# A nanobody against a putative quinol monooxygenase

The target, a putative quinol monooxygenase from Micromonosporaceae: MPSYTVIAHYRTTEADARTVREVLSRHAAASAAEPGCVTFTAHQHADDPTRFVLYEVYADEAAFADHRATPHFRDNIEGIVVPLLLERTWTALSKIEPTAPR

The starting nanobody (VHH): QVQLQESGGGLVQAGGSLRLSCAASGQTSLVLSMGWFRQAPGKEREFVALIQLRIGITYYADSVQGRFTISRDNAETTVYLQMNSLKPEDTAVYYCAASEYTDQRSPGFYPYWGQGTQVTVSS

Computed backbone of the complex, before any changes:
Amino acid sequence: MPSYTVIAHYRTTEADARTVREVLSRHAAASAAEPGCVTFTAHQHADDPTRFVLYEVYADEAAFADHRATPHFRDNIEGIVVPLLLERTWTALSKIEPTAPR
Amino acid sequence: QVQLQESGGGLVQAGGSLRLSCAASGQTSLVLSMGWFRQAPGKEREFVALIQLRIGITYYADSVQGRFTISRDNAETTVYLQMNSLKPEDTAVYYCAASEYTDQRSPGFYPYWGQGTQVTVSS
Repeated sequence: MPSYTVIAHYRTTEADARTVREVLSRHAAASAAEPGCVTFTAHQHADDPTRFVLYEVYADEAAFADHRATPHFRDNIEGIVVPLLLERTWTALSKIEPTAPR
Repeated sequence: QVQLQESGGGLVQAGGSLRLSCAASGQTSLVLSMGWFRQAPGKEREFVALIQLRIGITYYADSVQGRFTISRDNAETTVYLQMNSLKPEDTAVYYCAASEYTDQRSPGFYPYWGQGTQVTVSS
């Protein structure tokens, strides 16, 4: 089954960066526990505390849709993070599998 | 939930101007960008312009660059499309759209849509 990968980019203000970081930490934990979520990691830019990258892998696109319908998505992302964001983008990706070593 | 209300469409001669408005209401704290799309008869809905509401950055389709200007009201979640130097090929239903993302040009990233307003440009 092909997995469904999402890279999300967030930018907030200096004043809100700590709040976004803290919410993303607990959101990543809740998201990683979803049955259809393979990986969910959140990252802050090494040189810009206002910028974050979320790396998300789901079993399929339907599992990504389920993720967006969860209480933790509503409470964390819609309820807290999005109102604090200046920029928000995302891209869906397909993994390029490495060749097996010979 | 976000509701969008467009106004300002109509009939205008080629070379003329119109200004469209779109007001958003409801959960507007979730809206990070607003934009305009248009659909001519028998064609797919196409991107026209968008504005990132928090920082004011704008993007335009190549076909309208230099003729159309998108802007926002600082006090309200309202956007405007100033359409100058109108051509018959600008004839379409114009739709306001709102997104929880900031730089998306695809209709699929816009969960909130207005009813549409007709713009007709006669030669």

Numbering runs sequentially along each chain and follows no antibody scheme. The target site combines a helical patch (R68, F73, I77, E78, V82, P83), the loop residue L85 and a strand from L86 to T91. The binder's CDR1 lies mainly against the helical patch, CDR2 meets the start of the strand, and CDR3 runs along it.

Every structure and binding verdict here comes from computation rather than experiment. Each candidate is built from, and compared with, the template, meaning the best design so far.

## The loops around target P83 and the strand

With R54H in place, the binder is predicted to underperform the template by a wide margin. In CDR2, R54 hydrogen-bonds to the backbone of target P83 and L85 and rests on L86. The shorter histidine may fail to replace those bonds in this setting, but the candidate cannot be placed reliably enough to tell.

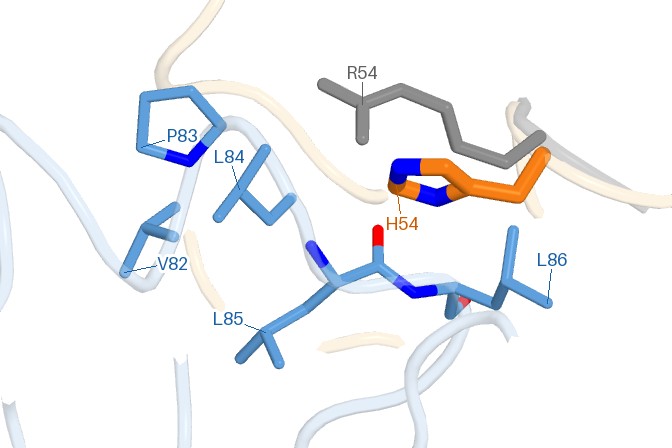
R54H laid onto the template's pose, with the old side chain gray, the new one orange and target V82 to L86 blue. Throughout, dashed lines are the polar contacts of just the one model drawn; the discussion ignores those that don't recur across predictions.

The computed verdict on S29D is essentially unchanged binding. Serine and aspartate at this CDR1 position both lie against target P83, which offers the added charge no partner. The template stays.

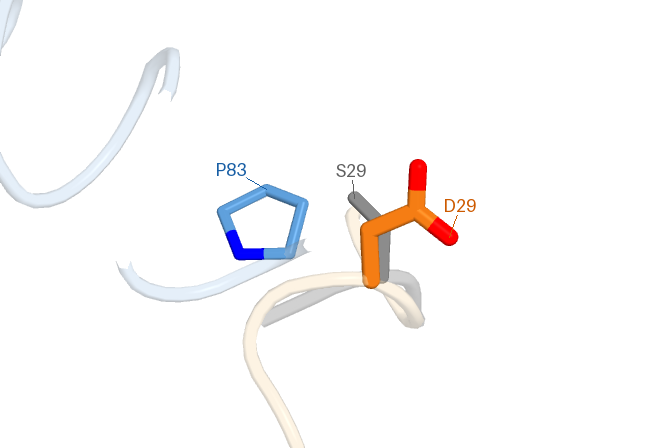
S29D beside target P83.

With I55T + Y101N + T102S, the binder is expected to hold the target about as firmly. Binder residue 55 shifts from target E87 to L86, while S102 keeps threonine's bonds to the target R88 backbone. N101 gives up tyrosine's hydrogen bond to target R68 and some packing, but bonds to the backbone of target W90. Nearby, binder E100 gains a bond to target W90 and loses its backbone bond to R88. Gains and losses may cancel, and the candidate is set aside.

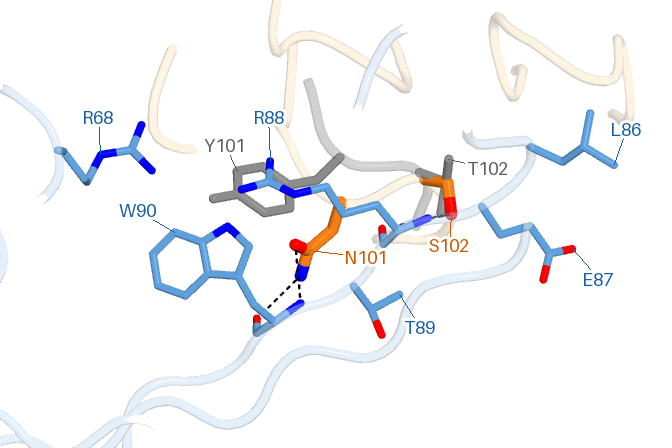
Y101N and T102S with target R68 and L86 to W90.

With S29I in place, the modelled binder appears to match the template, which is retained. Isoleucine still touches target P83, and binder R54 now packs there too, yet more nonpolar surface around this proline brings no evident benefit.

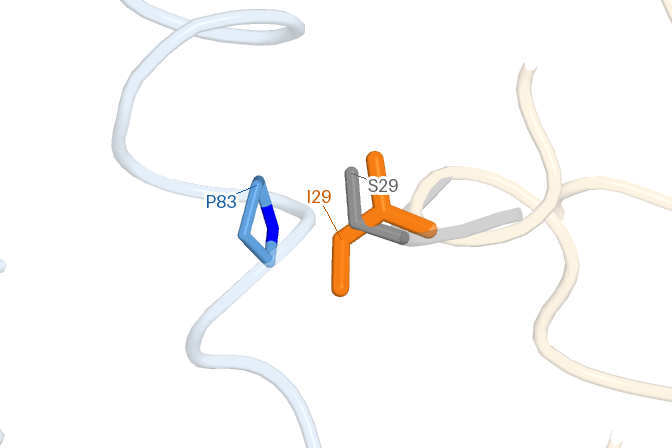
S29I beside target P83.

The predicted verdict on R54H + I55T + T102S is reduced binding. Binder T55 and S102 preserve their predecessors' contacts with target E87 and R88, and CDR1 adds packing on target P83 and L85. H54 leans on target L86 without either of arginine's backbone hydrogen bonds. That loss is a plausible cause, although the three changes act together.

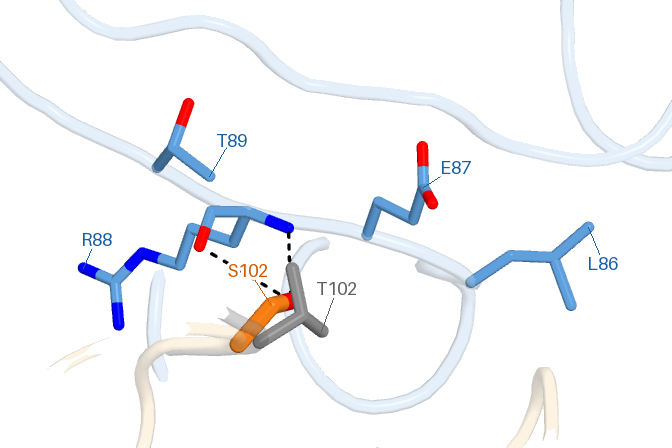
T102S alongside target L86 to T89.

With L32M + R54H + Y101N, the binder is predicted to hold the target more firmly, and this candidate becomes the template. The flexible M32 trades target V82 for L85 while staying on R88. H54 now sits against target V82 and P83 and hydrogen-bonds to the L85 backbone, and N101 bonds to the target W90 backbone.

Elsewhere, binder S29 bonds to target E78, and binder L30 reaches target F73. Binder E100 bonds to target W90 and no longer sits near the like charge of target E78. No single change can take the credit, but histidine's poor showing alone suggests that its fit depends on its companions.

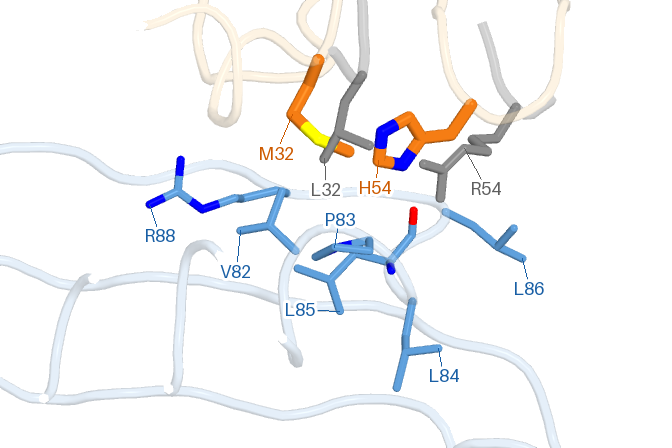
R54H and L32M with target V82 to L86 and R88.

With I55T in place, the binder is expected to outbind the template, so the change is carried forward. In this background, both isoleucine and threonine touch target L86, and the contacts do not explain the gain. A smaller, more polar side chain may be easier to accommodate here.

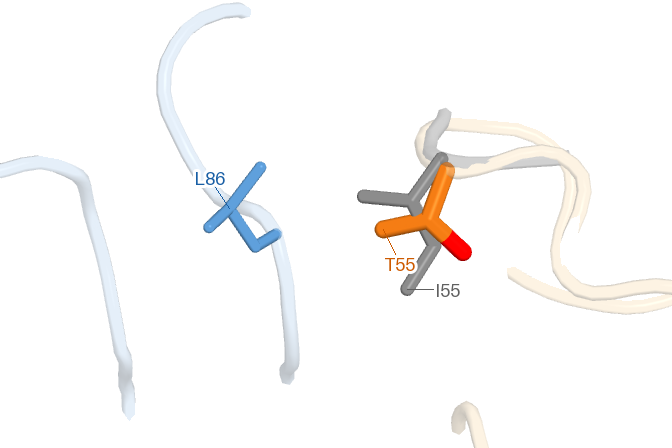
I55T beside target L86.

## CDR3 along the target strand

The computed verdict on E100D is sharply reduced binding. In the template, E100 forms salt bridges with target R68 and R88, and both packs against and hydrogen-bonds to W90. Aspartate keeps all of these and adds a backbone bond to target R88, so no missing contact accounts for the drop. Being one carbon shorter, it may reach the same partners only with strain.

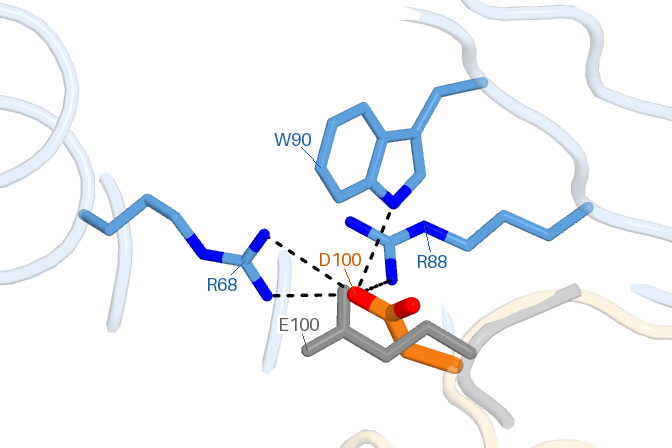
E100D among target R68, R88 and W90.

With E100T, the modelled binder holds the target far less firmly. Threonine hydrogen-bonds to target W90 and, through its backbone, to R88, but a neutral side chain cannot form the salt bridges. Binder S29 also loses its bond to target E78. Taken with aspartate, this suggests that the position needs both charge and reach.

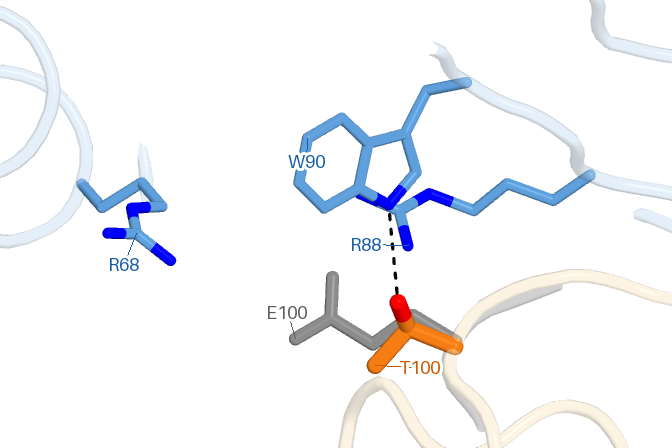
E100T among target R68, R88 and W90.

With T102Y in place, predicted binding falls far below the template's. Tyrosine retains the packing on target E87 and the main-chain pairing with R88. In CDR1, M32 gains target E87 while L30 loses target V82. A bulky ring may unsettle the fit along the strand, where small threonine sits comfortably.

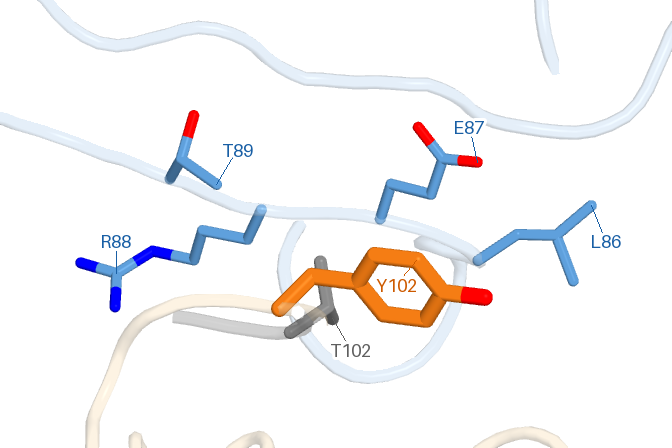
T102Y alongside target L86 to T89.

The predicted verdict on Y110N is improved binding, and the change joins the template. Neither side chain at this CDR3 position makes lasting contact with the target, and the only contact difference is that binder E100 stops packing on target W90. The gain is unexplained by contacts, though an effect on loop shape is possible.

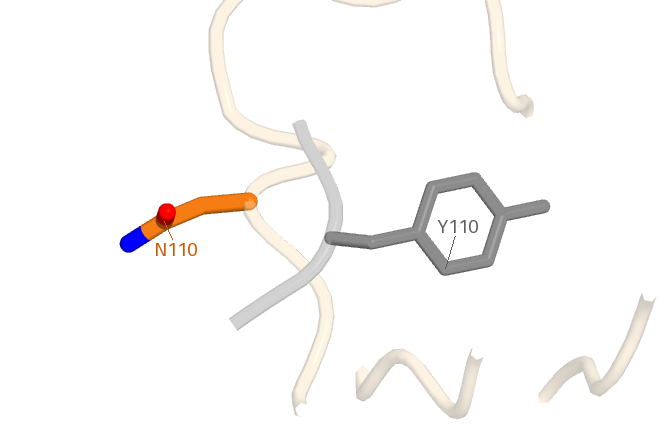
Y110N, with no target residue near enough to draw.

With N101I, the binder is expected to hold the target far less firmly. Asparagine rests on target T89 and hydrogen-bonds to the W90 backbone, whereas isoleucine's side chain has no polar group for such a bond. That explanation is an inference, since the candidate has no dependable modelled position.

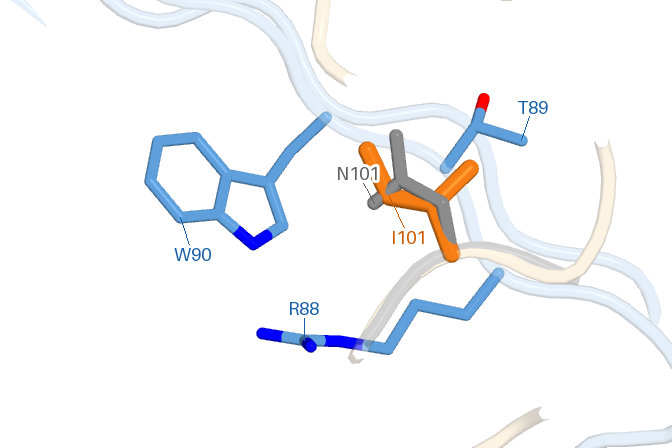
N101I laid onto the template's pose, near target R88, T89 and W90.

## Across the strand and the helical patch

With T55W + P107S + G108H in place, the modelled binder appears to underperform the template badly. W55 keeps target L86, reaches T13 and bonds to the L85 backbone, while binder H54 loses its own bond there. In CDR3, S107 loses proline's faint contact with target T91, and H108 packs and bonds there, where glycine only grazes the surface. Tryptophan may be displacing its neighbor, but the CDR3 changes could also alter the loop.

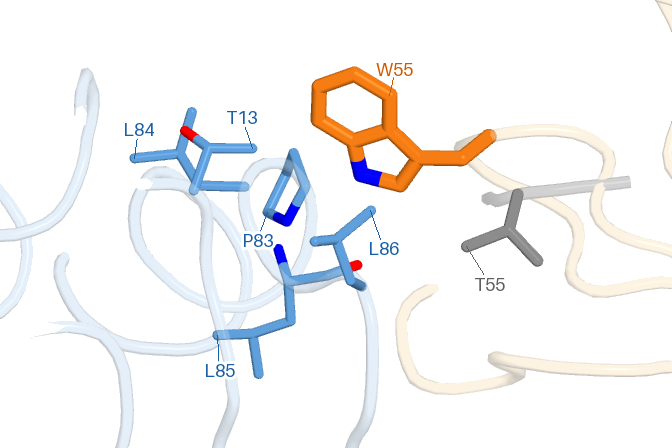
T55W with target T13 and P83 to L86.

The computed verdict on S29T + L30R + N101Y is greatly reduced binding. No trustworthy pose emerges, so the new contacts are unknown. The changes put at risk S29's bond to target E78, L30's packing on target F73, E78 and V82, and N101's bond to target W90. A charge in place of leucine is one suspect, but its effect is not isolated.

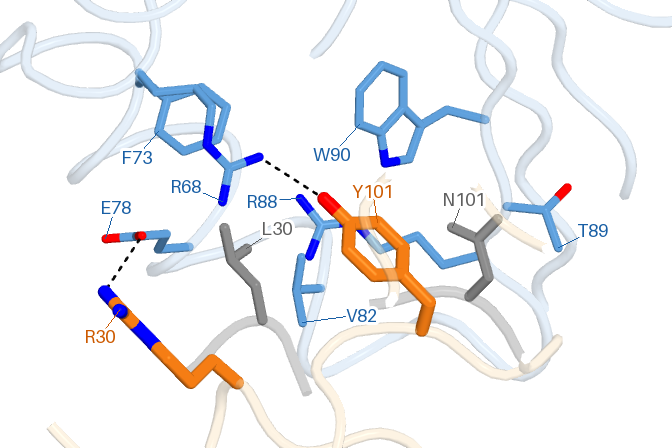
L30R and N101Y with target residues including F73, E78, V82 and W90.

With D103I, the binder is predicted to grip the target much less firmly. Aspartate only brushes target T89, and isoleucine makes no persistent contact. Binder M32 loses target L85, while binder E100 gains a backbone bond to target R88. These shifts hardly explain so large a drop, and aspartate may instead help to shape CDR3.

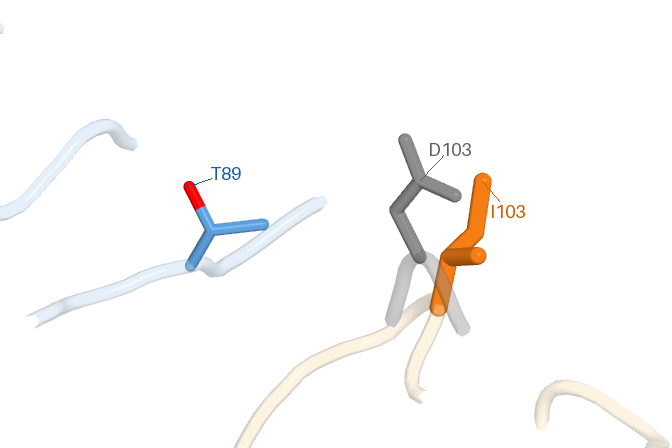
D103I near target T89.

With L30F in place, the binder is expected to underperform the template. Phenylalanine meets the same target residues as leucine (F73, E78 and V82), but binder H54 loses its packing on target V82. The larger, rigid ring may fit the helical patch less closely.

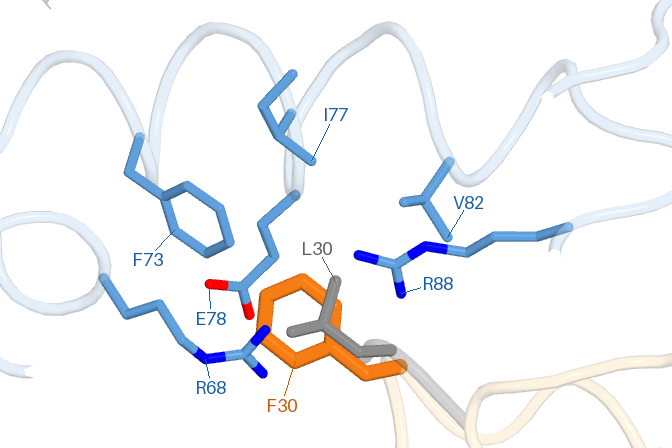
L30F with target residues including F73, I77, E78 and V82.

The predicted verdict on T55M is reduced binding. Methionine lies on target L86 as threonine does, and binder E100 regains packing on target W90, so the contacts show no obvious defect. The result agrees with a preference for a small polar residue at binder position 55.

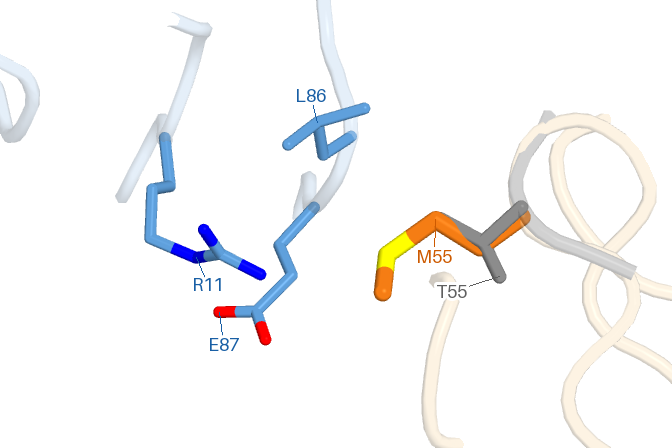
T55M with target R11, L86 and E87.

With L30Y, the modelled binder holds the target far less firmly. Tyrosine keeps only target E78, losing F73 and V82, although binder E100 again packs on target W90. Adding a hydroxyl to an already bulky ring probably makes it harder to settle against those nonpolar side chains.

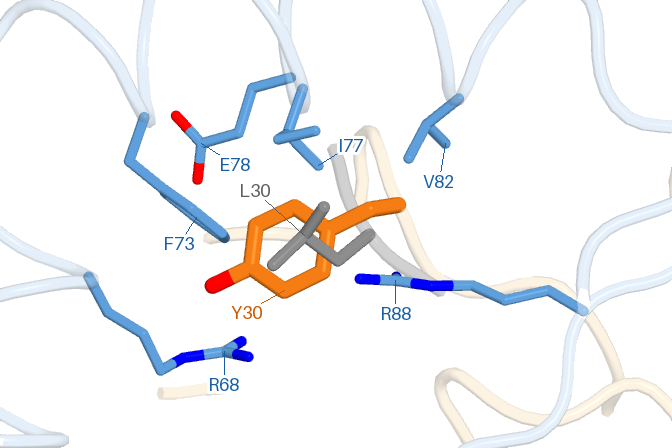
L30Y with target residues including F73, I77, E78 and V82.

## The whole interface

The best design carries L32M + R54H + I55T + Y101N + Y110N. It is predicted to bind far better than the starting nanobody, and its interface is modelled with confidence.

Its sequence: QVQLQESGGGLVQAGGSLRLSCAASGQTSLVMSMGWFRQAPGKEREFVALIQLHTGITYYADSVQGRFTISRDNAETTVYLQMNSLKPEDTAVYYCAASENTDQRSPGFNPYWGQGTQVTVSS

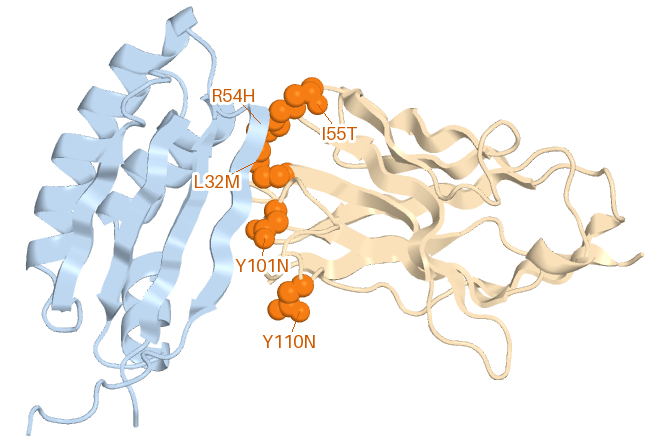
The final complex, with the target pale blue, the binder pale orange and side chains that differ from the start as orange spheres.

Along the target strand, the predictions favor a polar CDR3 that bonds to the backbone. They prefer glutamate at binder position 100, bridging target R68 and R88, and asparagine at 101, bonding to target W90. Binder position 102 suits a small residue such as threonine, its main chain paired with target R88. Binder D103 and N110 are favored despite little or no direct contact.

On the helical patch, the predictions favor leucine at binder position 30, against target F73 and V82. Binder S29 bonds to target E78, though that position tolerates substitution in the starting design. Around target L85 and L86, they favor a small polar T55 and the pair M32 and H54, whose benefit appears only in combination with N101.

The predictions argue against aromatic rings at binder positions 30 and 102, larger nonpolar residues at 55, a shorter or neutral residue at 100, isoleucine at 101 or 103, and histidine at 54 introduced on its own.